# Fitting a nanobody to a mixed surface on Gsl2998

This site on the cyanobacterial protein Gsl2998 posed an awkward chemical problem. Much of it lay in loops, where charged side chains and polar backbone groups sat among small hydrophobic patches. A binder had to cover those patches while compensating any polar group it took out of water.

Target sequence: MATIHFEAEGTTAYVMDGTILRDAMLEKRIDLYKGMAKVLNCGGVGQCGTCIVDILSGIEHCSERTPVEDQKLRKKPATYRLACQTLVNGEVRVRSKP

Starting nanobody: QVQLVESGGGSAQPGGSLRLSCAVSGSIDSIAYAGWFRQAPGKQRELVARINRYYGTINYADSVKGRFTISRDNGWNTVYLQSNSLKPEDSAVYYCNVVIIDPRTEALESYWGQGTQVTVSS

Residues are numbered sequentially along each chain, not by an antibody scheme. Nothing was measured in the lab: the structures were predicted, and each effect was judged from the computed interface.

At the start, the nanobody's framework lay against target residues including M16, D17 and G18. CDR2 faced the target's E64, P67 and D70, while CDR3 reached its V45, Q47 and Q85. Each design was made from the running best and compared with it.

## 1. Position 109

The swap of E to R at position 109, in CDR3, left the ranking about the same. Neither side chain held a steady contact with the target, which probably explains why reversing the charge mattered so little. The swap was not kept.

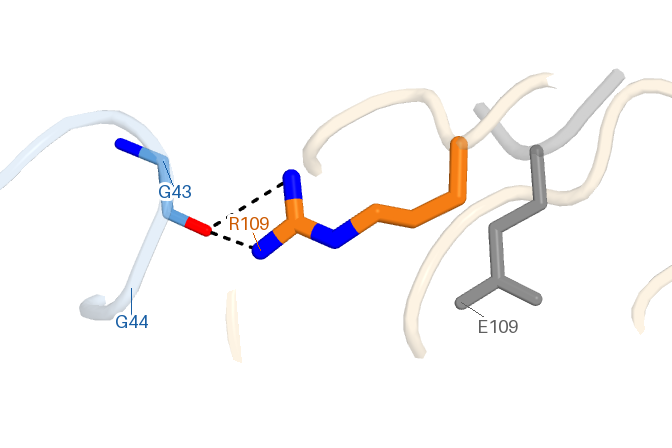
E to R at position 109 near target G43 and G44, with the old side chain gray, the new one orange and target residues blue. Throughout, dashed lines are the polar contacts of just the one model drawn; the text counts only contacts that most of the models share.

## 2. Position 54

Y to M at position 54, in CDR2, ranked worse and was dropped. The tyrosine had rested against target P67, and aromatic faces often pair well with proline rings. Flexible methionine may have been a poorer match, though its placement was uncertain.

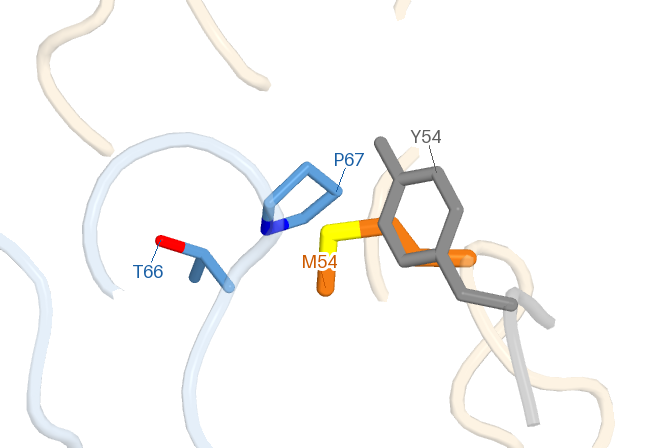
Y to M at position 54, beside target T66 and P67.

## 3. Position 50

Swapping R to M at position 50, in CDR2, was predicted to impair binding severely. The arginine had hydrogen-bonded to target N89, which methionine could not be expected to reproduce. The variant could not be placed reliably, and R50 stayed.

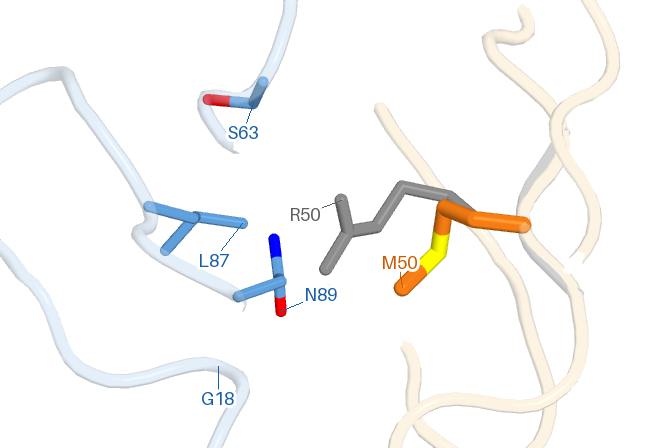
R to M at position 50, laid onto the earlier pose near target S63, L87 and N89.

## 4. Position 105

T to I at position 105, in CDR3, was expected to hurt and was set aside. The threonine had only grazed target V45 and Q47, and the isoleucine's position was unclear, so the contacts did not explain the loss.

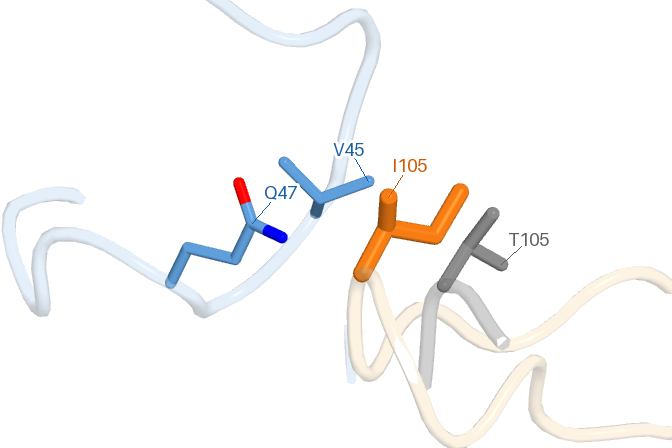
T to I at position 105, near target V45 and Q47.

## 5. Position 104

With R to K at position 104, in CDR3, predicted affinity was essentially unchanged. The arginine had brushed target Q47, and the lysine hydrogen-bonded to it through the backbone. That bond needed no particular side chain, and the charge was conserved. The starting nanobody remained the running best.

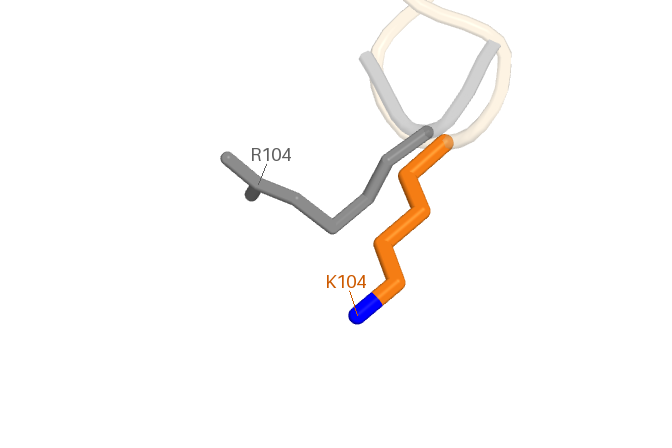
R to K at position 104, with no target residue close enough to be drawn.

## 6. Position 55

Y to K at position 55, in CDR2, ranked better and became the running best. The tyrosine had hydrogen-bonded to target D70; the lysine formed a salt bridge with it and lay against target E64. Next door, the binder's Y54 gained packing on T66 and its own hydrogen bond to D70. A positive charge plausibly suited this acidic patch while letting its neighbour settle in.

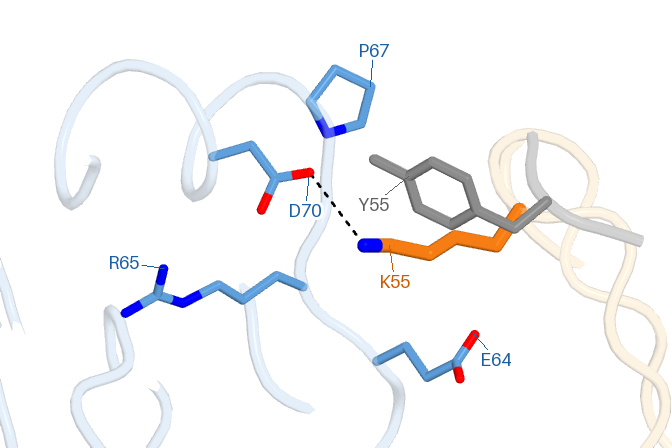
Y to K at position 55, among target E64, R65, P67 and D70.

## 7. Position 55

Predicted affinity fell sharply with K to T at position 55. Short, neutral threonine could not replace the salt bridge to target D70 and probably lacked the reach to cover E64. No dependable pose emerged, and the lysine was retained.

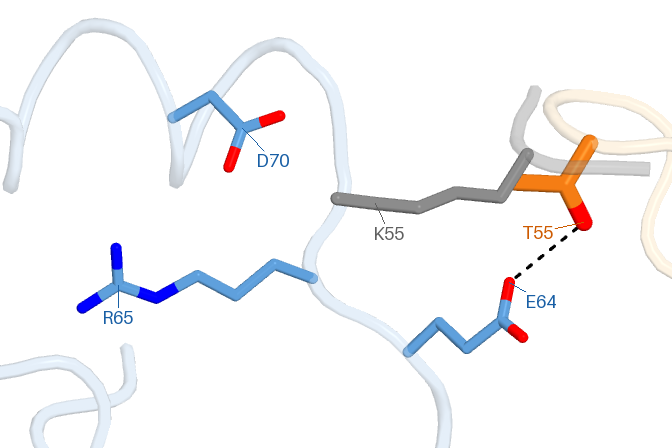
K to T at position 55, near target E64, R65 and D70.

## 8. Positions 54, 99 and 104

Y to G at position 54, V to W at position 99 and R to K at position 104 together ranked far worse and were discarded. Glycine removed a side chain that had covered target T66, P67 and D70, while tryptophan added bulk where the CDR3 valine had skimmed target L87. Position 104 had lacked a steady contact. With no trustworthy pose, the blame could not be divided.

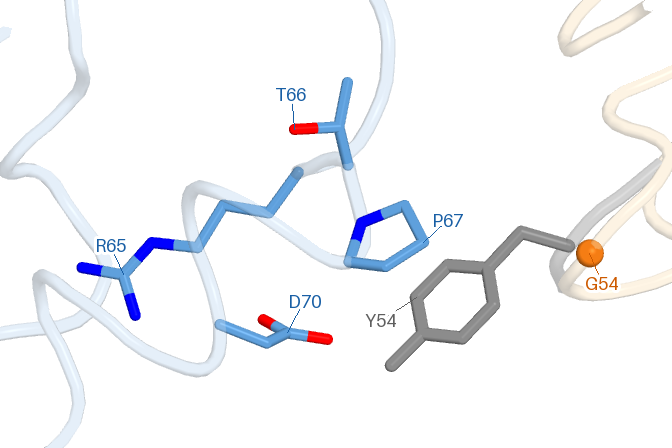
Y to G at position 54, laid onto the earlier pose beside target T66, P67 and D70.

## 9. Position 33

Y to H at position 33, in CDR1, was predicted to improve binding and was carried forward. The tyrosine had packed against target S63 and L87 and hydrogen-bonded to the E64 backbone; histidine kept only the L87 contact. The binder's R50 now lay against S63 and L87, and its N52 traded a hydrogen bond to E64 for packing. The smaller ring may have given these neighbours room.

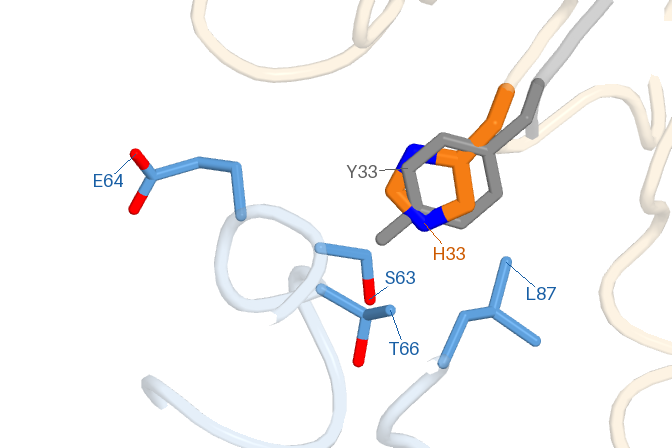
Y to H at position 33, among target S63, E64, T66 and L87.

## 10. Positions 33, 55 and 108

H to L at position 33, K to W at position 55 and L to Y at position 108 were jointly expected to hurt badly. Tryptophan removed a charge that by now paired with both target E64 and D70. The other swaps altered side chains resting on target L87 and, for CDR3's L108, on Q85. The pose was unreliable, no single cause was isolated, and none of the swaps was kept.

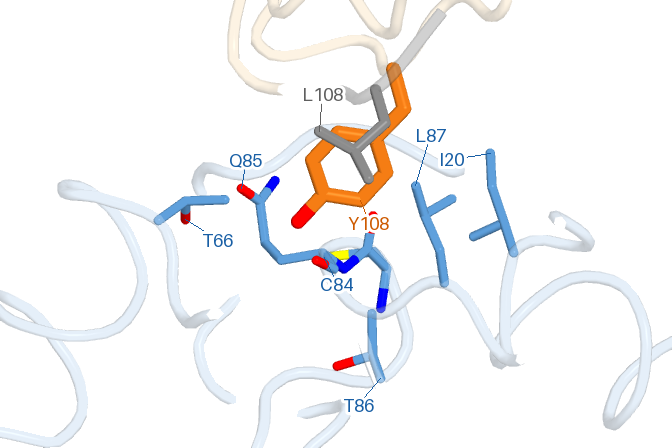
L to Y at position 108, laid onto the earlier pose near target I20, Q85 and L87.

## 11. Position 106

E to G at position 106, in CDR3, decreased predicted affinity. Glycine preserved the backbone hydrogen bond to target Q85 but lost the glutamate's packing on V68 and salt bridge with K72. The binder's H33 also left L87, while its L108 picked up target I20. The backbone bond alone seemed insufficient, and E106 stayed.

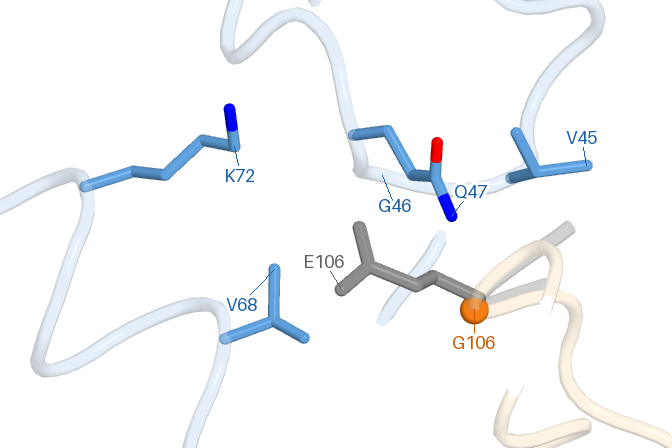
E to G at position 106, near target Q47, V68 and K72.

## 12. Position 50

R to L at position 50 ranked far worse and was rejected. The arginine had packed on target S63 and L87 while bonding to N89. Leucine offered only hydrocarbon and gave no convincing pose. As with methionine, a nonpolar side chain seemed ill-suited to this partly polar spot.

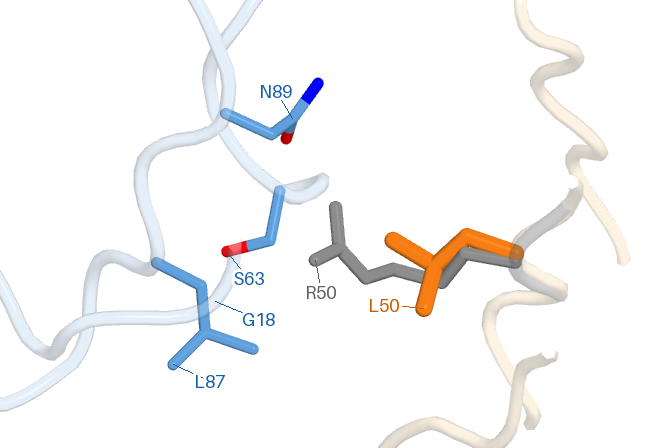
R to L at position 50, laid onto the earlier pose near target S63, L87 and N89.

## 13. Position 55

Reverting K to Y at position 55 was predicted to impair binding greatly. The nanobody adopted a different pose, in which the tyrosine had left target E64 and D70 to lie against Q47, V68, K72 and Q85 and bond to the G49 backbone. With H33 present, the lysine's charge apparently helped fix the orientation, and it was kept.

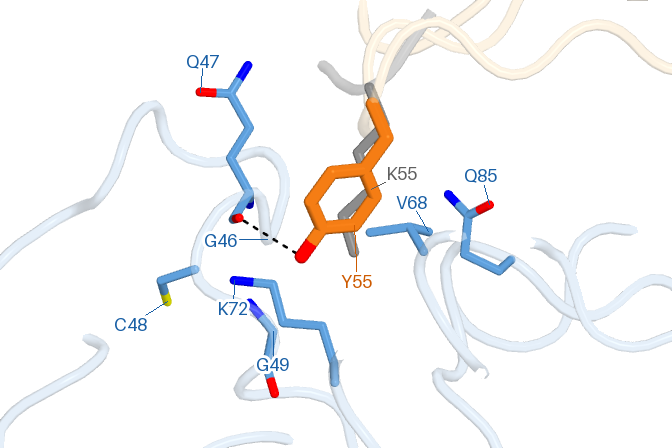
K to Y at position 55, with the old binder laid onto the new pose near target Q47, G49, V68, K72 and Q85.

## 14. Positions 33, 50 and 104

The combination of H to Q at position 33, R to M at position 50 and R to S at position 104 ranked worse and was dropped. The glutamine only grazed target S63 and L87, the methionine held no steady contact, and the serine brushed Q47 much as arginine had. Losing R50's contacts was a plausible cause, given design 3, but the other swaps may have contributed.

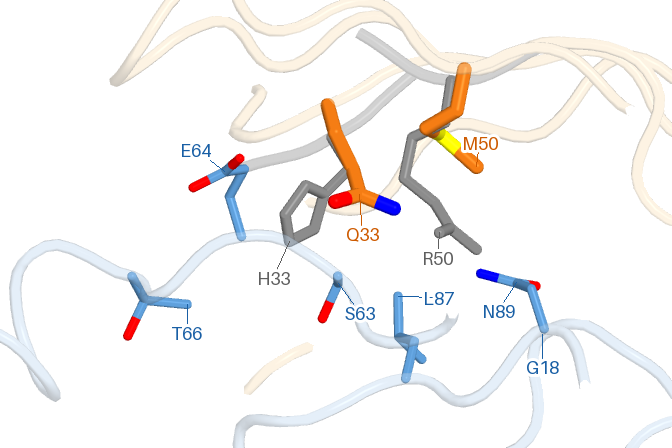
R to M at position 50 and H to Q at position 33, near target S63, E64, L87 and N89.

## 15. Positions 50, 52 and 57

With R to Q at position 50, N to S at position 52 and T to R at position 57, all in CDR2, predicted affinity increased, giving a new running best. Q50 touched target S63, L87 and N89 only lightly, so arginine's hydrogen bond was dispensable in this setting. S52 packed on target E64 as asparagine had. T57 had contacted E64 alone, whereas R57 also reached the target backbone at E60 and C62, a natural partner for arginine's hydrogen-bond donors.

The binder's backbone at positions 54, 55 and 57 now bonded to E64, although K55 lost its salt bridge there, and H33 shifted from L87 to E64. The loop seemed better seated, but the credit belonged to the swaps as a group.

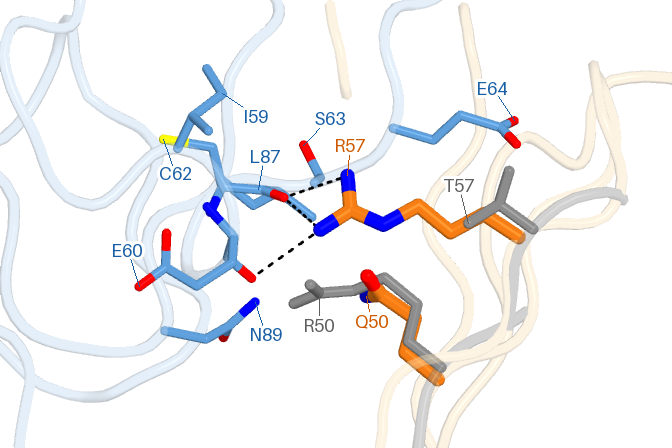
T to R at position 57 and R to Q at position 50, near target E60, C62, E64, L87 and N89.

## 16. Positions 54, 56 and 108

Y to L at position 54, G to R at position 56 and L to S at position 108 together ranked far worse and were not kept. Leucine lacked the tyrosine hydroxyl for target D70, arginine may have crowded the loop where G56's backbone bonded to target E64, and serine offered less cover for Q85 and L87. Without a reliable pose, these remained suspicions.

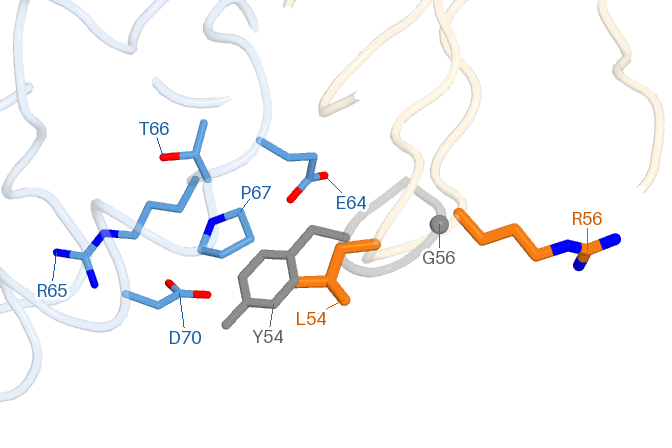
Y to L at position 54 and G to R at position 56, near target E64, T66, P67 and D70.

## 17. Position 54

Y to M at position 54, on this newer background, was expected to hurt considerably. Methionine retained target P67 and the backbone bond to E64 but lost T66 and D70. The binder's K55 also lost its salt bridge, and G56 and R57 their backbone bonds to E64. Y54 appeared to brace the whole loop, and it stayed.

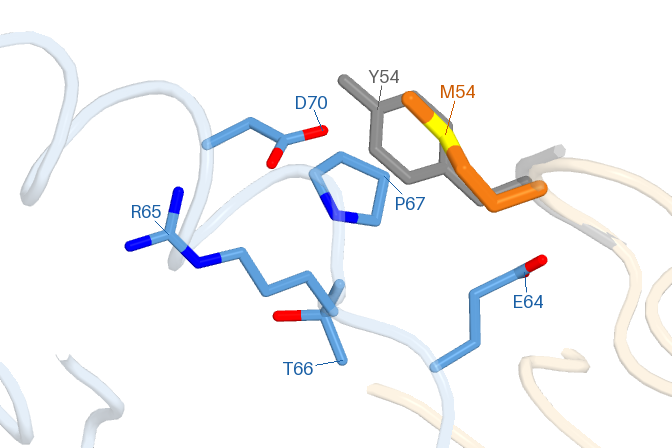
Y to M at position 54, beside target E64, T66, P67 and D70.

## 18. Position 54

A large drop in predicted affinity followed Y to W at position 54. Tryptophan still covered target T66 and P67 but lost the hydrogen bonds to D70 and E64. An aromatic ring alone was apparently not enough; tyrosine's size and hydroxyl probably both mattered. The swap was dropped.

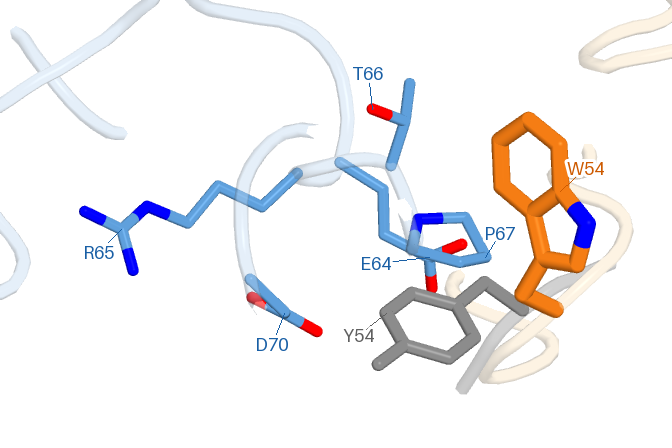
Y to W at position 54, beside target E64, T66, P67 and D70.

## The resulting nanobody

Design 15 was the best overall. Carrying H33, Q50, S52, K55 and R57, it ranked far better than the start, and its interface was predicted with confidence.

Final sequence: QVQLVESGGGSAQPGGSLRLSCAVSGSIDSIAHAGWFRQAPGKQRELVAQISRYKGRINYADSVKGRFTISRDNGWNTVYLQSNSLKPEDSAVYYCNVVIIDPRTEALESYWGQGTQVTVSS

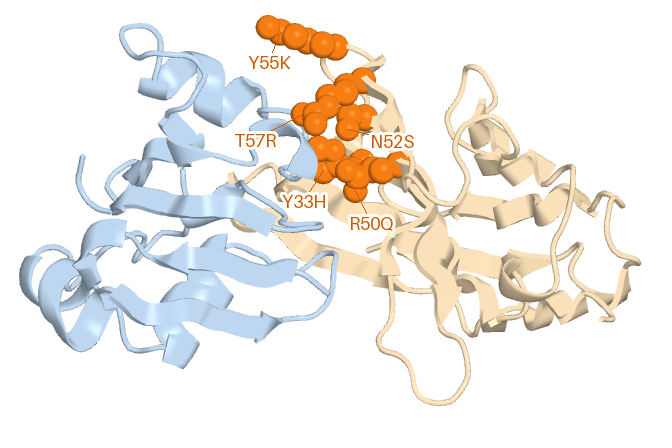
The final complex, with the target pale blue, the binder pale orange and side chains that differ from the start as orange spheres.

## What this target wants

The predictions favored a CDR2 fitted around target E64 and D70: tyrosine at binder position 54 to cover T66 and P67 and bond to D70, lysine at 55 for the salt bridge, and backbone from 54 through 57 bonding to E64. They preferred histidine to tyrosine at 33 when K55 was present. Q50, S52 and a far-reaching R57 were favored as a set.

In CDR3, they favored glutamate at 106, opposite target K72. The binder's V99, I101 and L108 supplied hydrophobic cover over target L87, T66 and Q85, and its framework F37, R45 and L47 lay over target M16 to G18, though none of these was tested alone.

The predictions argued against replacing Y54, removing the charge at 55 or 106, or putting a nonpolar side chain at 50 or isoleucine at 105. The swaps at peripheral positions 104 and 109 made little difference on their own.